# A nanobody against a Sutterella transcriptional regulator

The chemical problem at this site is to meet grease and polarity side by side. On the target, a transcriptional regulator from Sutterella, one helix presents the nonpolar A8 and F12 beside the acidic E11, and a nearby loop runs from G53 through A55 and F56. A binder has to cover nonpolar surface without leaving the neighbouring polar groups stranded. All structures and outcomes described here are model predictions rather than experimental results.

Target sequence: MERATFKAVCEFFGSQKKTASALGVTPGAVNHVARGRKKLPLWWCLSIERLTGGAFSREALRPDVPWSAFDRQSVHEKPSWRPDARR

Starting nanobody: QVKLEESGGGLVQAGRSLRLSCAASEHLSSLSVLGWFRQAPGKERESVAVILSSSGYISYADSVKGRFTISRDNAKKTLYLQMNSLKPEDTAVYYCAARLKSSLGQMSWGQGTQVTVSS

A model of the two together, with the target as the first chain:
């Protein structure tokens, strides 16, 4: 199974800066993920999936996550706090 | 801004095949994003298959993997979608979409072509 790369996501949006604008996060946060310094946050996966019309599914972006288990938990919203987004 | 024109839609029985075509006004090498999207009545538009030119990334919706194939013919400036083993759930208006590498433009969209799959 081929994984989507976050570089391809940035190409879809046009740039890291445009990706940050679309996600409502800072360009620095996008750059950290693009450089591999941080894992792609789960709520970014949901937003990217919706914003791209599914061109990058949550399963393609984070295949290591058992997304089917999250159906019972309704993982669909940006959390109000994200300690893993800033470390 | 790139002009896109879809063709090849129609009414087809489940299990059969169709091939959609999208003629572009620009050489395909000038496009950073090119792909097919679809929208069924009452639903949001969804990606079917997308090519990202720089990365070489190709995505397919999970619901079409193994059945649909995106391809292109650079000489004819044409993007294709081969749709095999069609299901009633594939019924939708199919849109070709693309964006120029210049990055100044938004995605350009074709007018859409109706695909109706009867059981």
């Amino acid at each position: 199974m081929e994984r989507a790369t976050f570089k391809a996501v940035c190409e879809f949006f046009g740039s890291q800066k445009k990706t940050a604008s679309a996600l409502g996060v800072t360009p620095g946060a996008v750059n950290h993920v693009a450089r591999g310094r941080k894992k792609l946050p789960l709520w970014w996966c949901l937003s990217i999936e919706r914003l791209t019309g599914g061109a990058f599914s949550r399963e393609a972006l984070r295949p290591d996550v058992p997304w089917s288990a999250f159906d019972r938990q309704s993982v669909h919203e940006k959390p109000s706090w994200r300690p893993d987004a800033r470390r | 801004q790139v002009k896109l024109e879809e063709s090849g839609g129609g009414l087809v029985q489940a299990g059969r095949s169709l091939r959609l075509s999208c003629a572009a006004s620009e050489h395909l090498s000038s496009l950073s994003v090119l792909g097919w999207f679809r929208q069924a009545p009452g639903k949001e538009r969804e990606s079917v298959a997308v090519i990202l030119s720089s990365s070489g990334y190709i995505s397919y919706a999970d619901s079409v993997k193994g059945r649909f194939t995106i391809s292109r013919d650079n000489a004819k400036k044409t993007l294709y979608l081969q749709m095999n083993s069609l299901k009633p759930e594939d019924t939708a208006v199919y849109y070709c979409a693309a964006r120029l590498k210049s990055s100044l433009g938004q995605m350009s969209w074709g007018q859409g072509t109706q695909v109706t799959v009867s059981s």

Residues are numbered sequentially along each chain, not by an antibody scheme. The binder meets the site with position 33 of CDR1, positions 50 to 59 of CDR2, position 99 of CDR3, and framework residues S47 and D62. Every edit is to the binder and is made on the running best, initially the starting design.

Trial 1. L52H replaces a CDR2 leucine that rests against target A8, E11 and F12. If the binder is edited this way, it is predicted to bind less strongly. The histidine keeps A8 and F12 but trades E11 for F56, while binder V33 and S54 add contacts with E11. A flat, polar ring probably suits this largely nonpolar patch less well than leucine does.

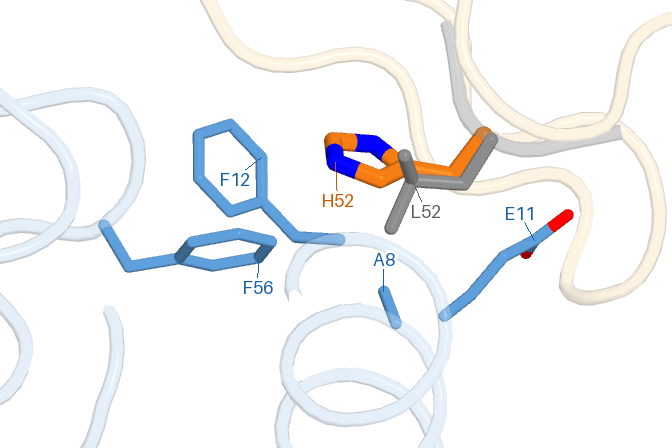
L52H beside target A8, E11, F12 and F56, with the old side chain gray, the new one orange and target residues blue. In every panel, a dashed line is a polar contact in that particular model; the text follows the consensus of the predictions, so the two can differ.

Trial 2. V50I/R99Y/S103M changes a valine lying against target F12, an arginine hydrogen-bonded to the backbone of target E11 and F12, and a CDR3 serine with no lasting contact. Given these edits, the model expects greatly diminished binding. No reliable pose emerges. Losing the arginine's bonds or crowding F12 could be responsible, but the edits cannot be separated.

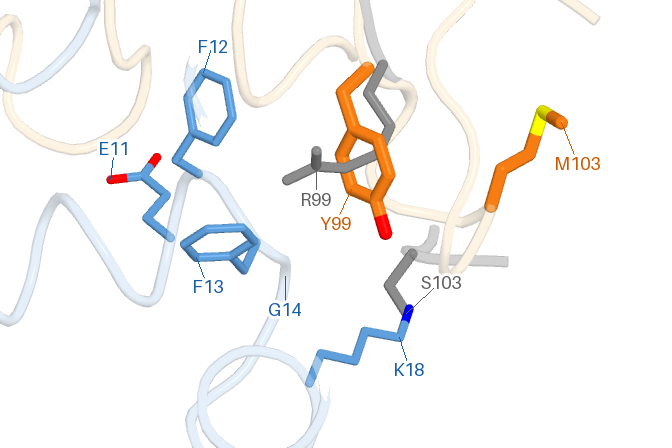
R99Y and S103M overlaid on the earlier pose, near target E11, F12 and K18.

Trial 3. S53D/S54A/Y57R alters two serines whose backbones bond to target E11, and a tyrosine that covers target A8 and F56. Carrying these edits, the binder is predicted to be severely impaired relative to the running best. The model cannot place it with confidence. An aspartate near E11 may be repelled, and arginine may be a poor substitute for the aromatic cover.

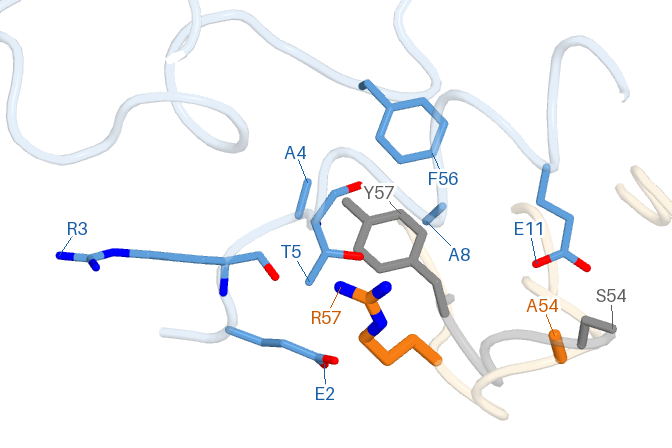
Y57R and S54A overlaid on the earlier pose, near target A8, E11 and F56.

Trial 4. S59L removes a serine that touches target A55 and hydrogen-bonds to its backbone. Basically, the edit pushes predicted binding downward. Leucine reaches target F56 but cannot make the bond, and binder V33 and Y57 lose their contacts with F12 and F56 respectively. The extra bulk seems to displace existing packing.

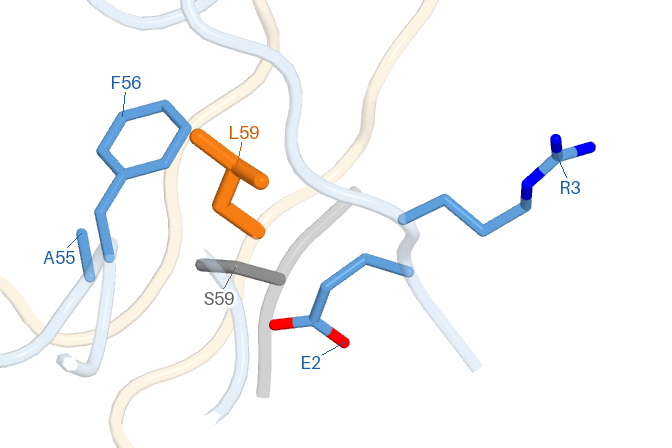
S59L beside target A55 and F56.

Trial 5. S53T/R99K/L104P edits a serine whose backbone bonds to target E11, the arginine bonded to the E11 and F12 backbone, and a CDR3 leucine without a steady partner. With these installed, the design is expected to prove a superior binder, and it becomes the running best. T53 only grazes E11, K99 keeps the bond to F12, and P104 meets target K18. Binder M107 now lies against F12, and binder D62 no longer sits near the like-charged target E59. CDR3 may be better seated, though no single edit can take the credit.

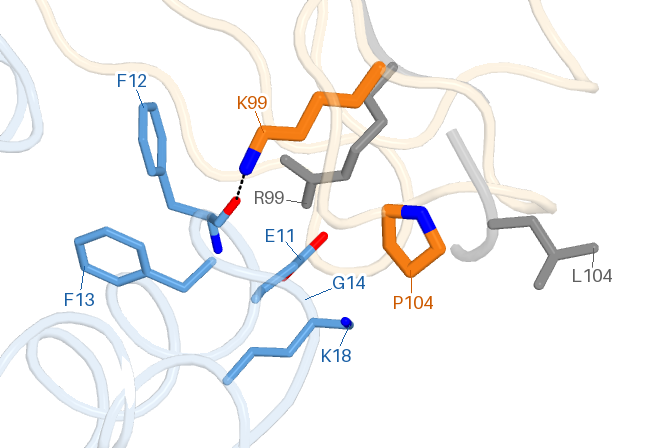
R99K and L104P near target E11, F12 and K18.

Trial 6. V33K/S54Y/K99R replaces a valine touching target F12, a serine bonded through its backbone to target E11, and the lysine bonded to the F12 backbone. The binder bearing these edits is predicted to stick far worse than the running best. It has no dependable pose. Since arginine 99 was accommodated at the start, suspicion falls on the long, charged K33 or the bulky Y54.

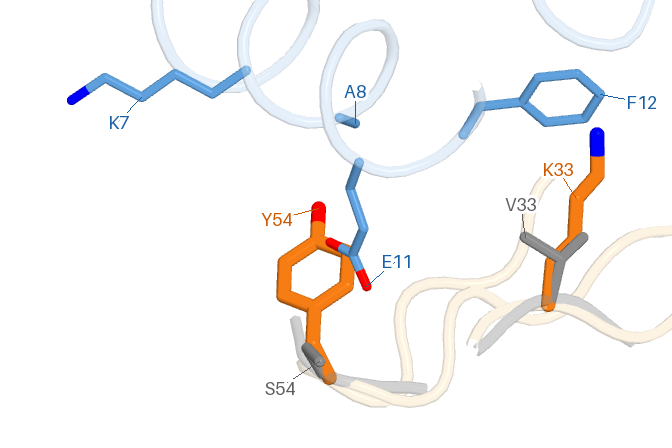
S54Y and V33K overlaid on the earlier pose, near target A8, E11 and F12.

Trial 7. L31F/S54K/M107F changes a CDR1 leucine with no regular contact, the same serine at target E11, and the methionine on target F12. So edited, the binder is predicted to bind more strongly, and all three edits are carried forward. F31 still has no steady partner, K54 keeps the backbone bond, and F107 stays on F12, while binder D62 returns to the vicinity of target E59. The contacts do not explain the gain, although aromatic packing on F12 or a positive charge near E11 might contribute.

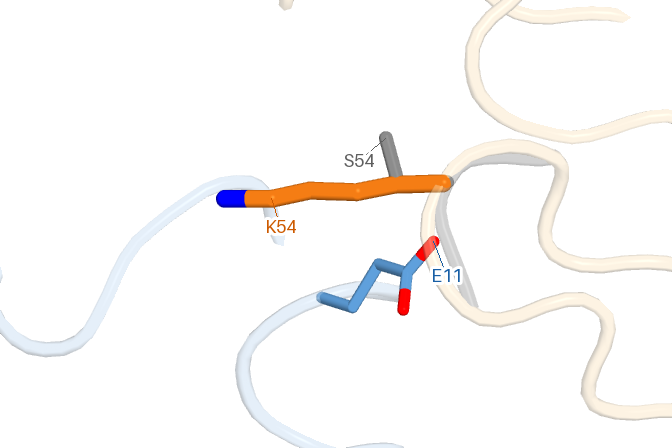
S54K beside target E11.

Trial 8. F31L/L52P/K54S reverts the non-contacting F31 and the E11-bonded K54, and replaces the leucine on target A8, E11 and F12. Given this combination, the model expects much weaker binding. P52 retains A8 and E11 but loses F12. S54 gains a side-chain bond to E11 as binder S55 loses its own, and binder V33, F37 and V50 pick up new contacts. Proline may cover the patch poorly and distort CDR2, though the reversions could share the blame.

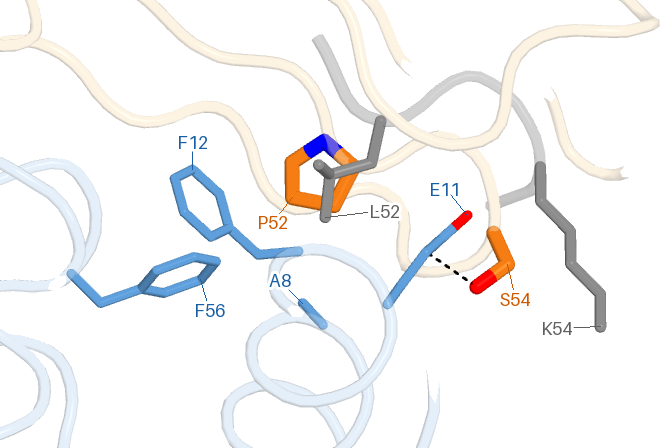
L52P and K54S near target A8, E11, F12 and F56.

Trial 9. S59W replaces the serine bonded to the backbone of target A55. Carrying tryptophan here, the binder is heavily impaired in predicted binding. No trustworthy pose is found. As with leucine, the likely trouble is a large side chain where a small hydroxyl fits against the target loop.

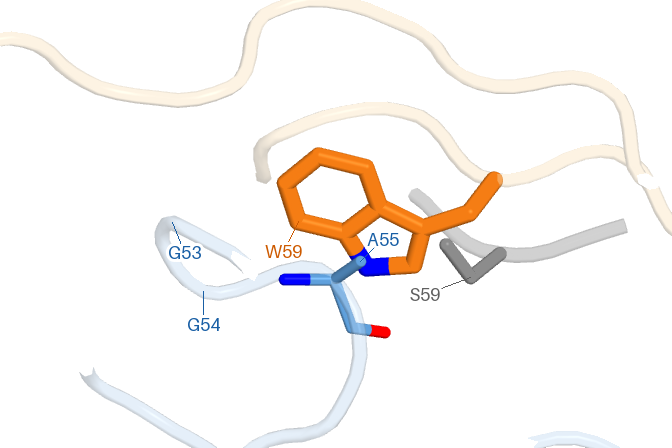
S59W beside target G53, G54 and A55.

Trial 10. K54S/K99R/P104L restores three starting residues in place of the lysine at target E11, the lysine at the F12 backbone and the proline on target K18. Together they push predicted binding downward. S54 keeps the backbone bond, R99 bonds to the backbone of both E11 and F12, and L104 loses K18. An added hydrogen bond evidently guarantees nothing, and which reversion costs most is unresolved.

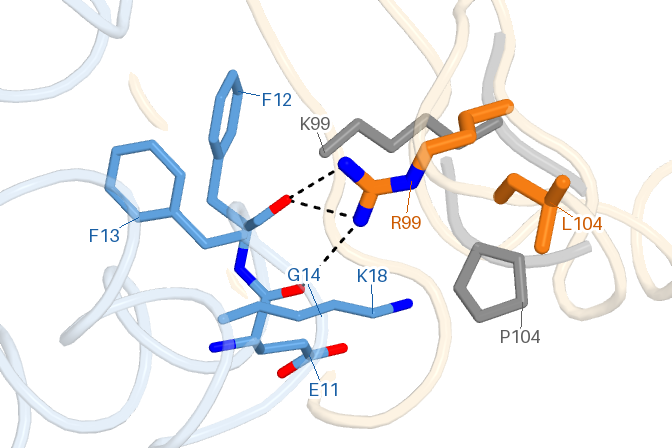
K99R and P104L near target E11, F12 and K18.

Trial 11. S55P/S59W/K99T removes a serine that bonds to target E11 through both backbone and side chain, along with the residues bonded to the backbone of target A55 and F12. With these edits installed, the design is expected to be a far inferior binder. Its placement is uncertain. S59W was very costly alone, so little can be learned about the others, although proline lacks both of serine's hydrogen-bond donors.

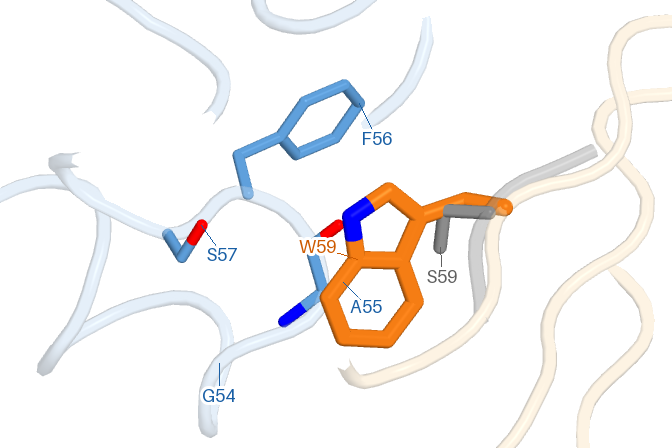
S59W overlaid on the earlier pose, near target G54, A55 and F56.

Trial 12. P104L alone replaces the proline resting on target K18. The binder bearing it is predicted to stick about as well as the running best, which keeps its proline. Leucine only brushes K18, and binder D62 moves away from target E59. The K18 contact appears dispensable, which points to K54S or K99R as the cost in trial 10.

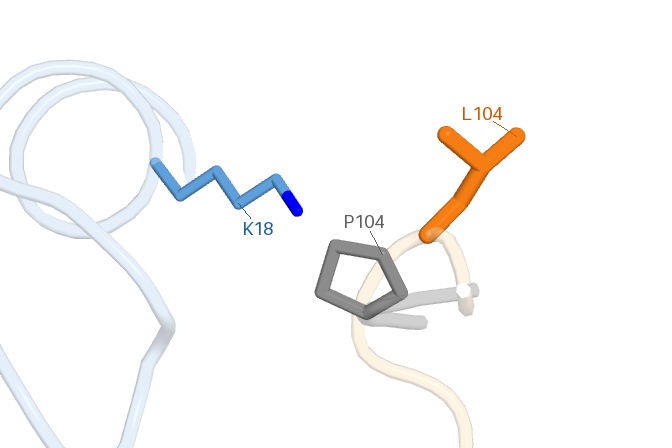
P104L beside target K18.

Trial 13. L52N again replaces the leucine on target A8, E11 and F12. If the binder takes this edit, it is predicted to bind far less strongly. The model settles on no convincing pose. Asparagine is close to leucine in size but polar, which suggests that the position needs a nonpolar surface.

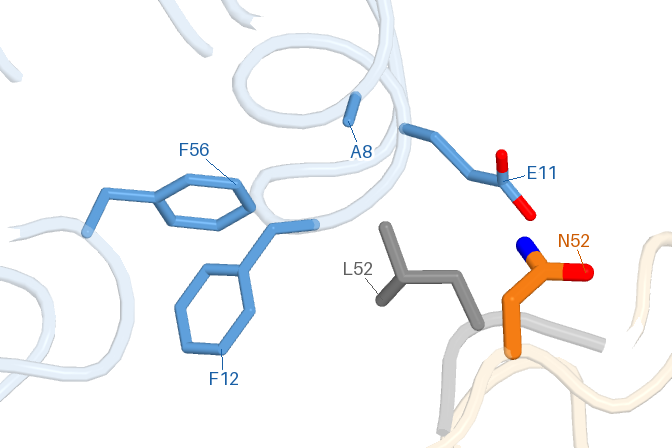
L52N overlaid on the earlier pose, near target A8, E11, F12 and F56.

Trial 14. V50P replaces the valine against target F12 at the start of CDR2. Given this edit, the model expects sharply diminished binding. Proline makes only glancing contact with F12 and A55, and binder D62 draws away from target E59. The ring probably weakens the packing and may disturb the strand that supports CDR2.

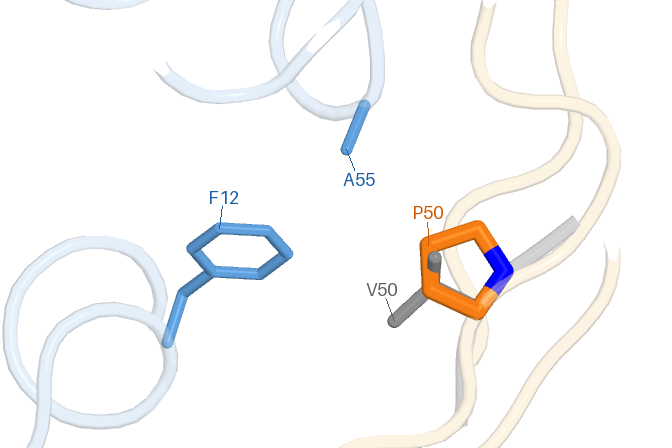
V50P beside target F12 and A55.

Trial 15. V33N replaces the CDR1 valine that also lies against target F12. Carrying asparagine, the binder is improved in predicted binding and becomes the running best. N33 hydrogen-bonds to the backbone of F12. A short amide seems able to satisfy a backbone group near the helix end, which valine could only cover.

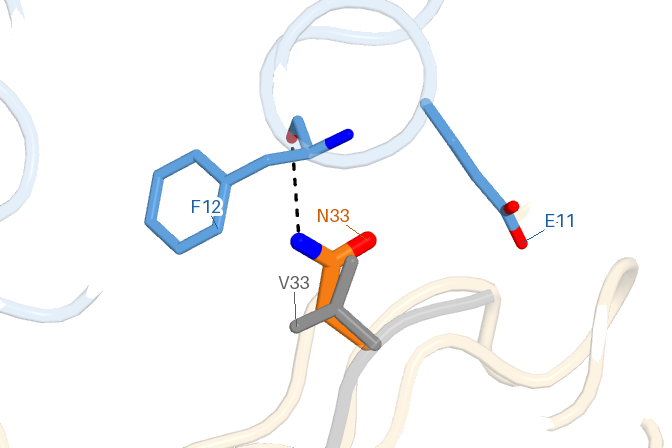
V33N beside target E11 and F12.

Trial 16. L52K/S55D/P104R puts charges in place of the leucine on target A8, E11 and F12, the serine bonded to E11, and the proline on K18. Basically, these edits push predicted binding steeply downward. The binder has no well-defined pose. Each is chemically suspect: K52 would bring charge to a nonpolar patch, while D55 and R104 would face like charges at E11 and K18.

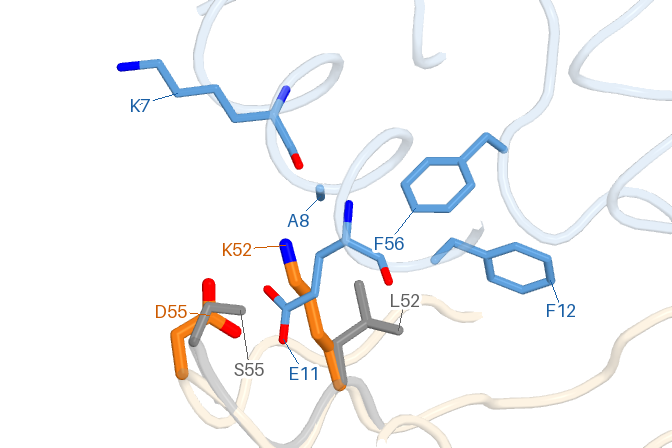
L52K and S55D overlaid on the earlier pose, near target A8, E11 and F12.

Trial 17. S59Y/K99M/P104W replaces the residues bonded to the backbone of target A55 and F12, and the proline on K18. With these installed, the design is expected to prove a much poorer binder. Y59 touches A55 but bonds to the backbone of target G54 instead, M99 lies on F12 and F13, and W104 spreads over K17, K18 and S21. Binder S47 and S103 add hydrogen bonds, while Y57 leaves target A8. The new contacts apparently fail to repay the loss of the original backbone bonds.

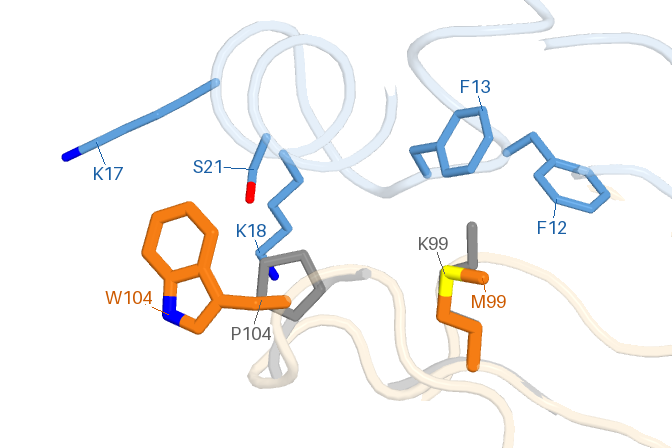
K99M and P104W near target F12, F13, K17, K18 and S21.

Trial 18. N33V/K99R/P104L reverts both residues bonded to the backbone of target F12, together with the proline on K18. The binder bearing these edits is predicted to stick worse than the running best. V33 returns to simple packing, R99 keeps the backbone bond, and L104 has no steady contact. Losing the asparagine's bond is a likely cause, in line with trial 15, though K99R may contribute.

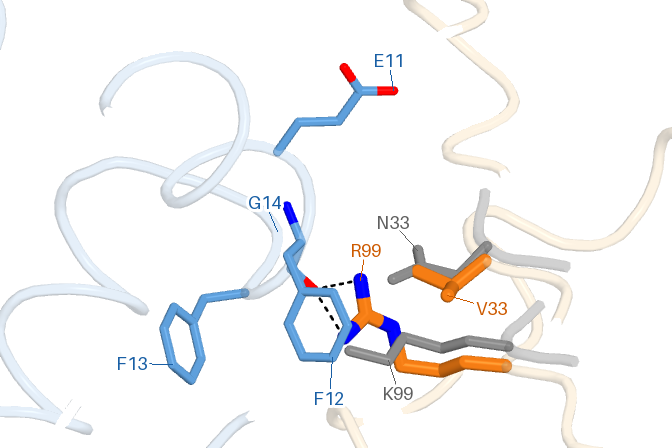
K99R and N33V near target E11, F12 and F13.

The best design overall comes from trial 15 and carries L31F/V33N/S53T/S54K/R99K/L104P/M107F. Its interface is modelled with confidence, and its predicted binding is far better than that of the starting design.

Final nanobody: QVKLEESGGGLVQAGRSLRLSCAASEHLSSFSNLGWFRQAPGKERESVAVILTKSGYISYADSVKGRFTISRDNAKKTLYLQMNSLKPEDTAVYYCAAKLKSSPGQFSWGQGTQVTVSS

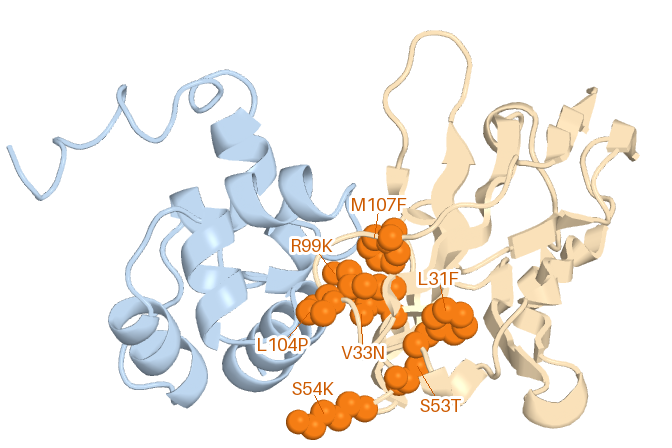
The final complex, with the target pale blue, the binder pale orange and the side chains that differ from the start shown as orange spheres.

The predictions favor a binder that engages target F12 in two ways, with nonpolar V50, L52 and F107 against it and with N33 and K99 bonding to its backbone. Of these, leucine 52, valine 50 and asparagine 33 are supported by single edits, whereas K99 and F107 arrived with other changes. Target E11 is met by the backbone of binder K54 and S55 and by the S55 hydroxyl, and Y57 covers target A8 and F56. At the target loop, the predictions favor a small serine at 59 bonded to the A55 backbone, with framework S47 pairing with G53.

They disfavor polar residues at 52, proline at 50 and bulk at 59. Acidic residues near E11 also look unwise, though these were tested only in combination. Position 104 accepts proline or leucine, and the approach of binder D62 to target E59 does not track the outcome. Overall, the predictions favor close nonpolar packing around F12 and well-placed backbone hydrogen bonds over a larger contact surface.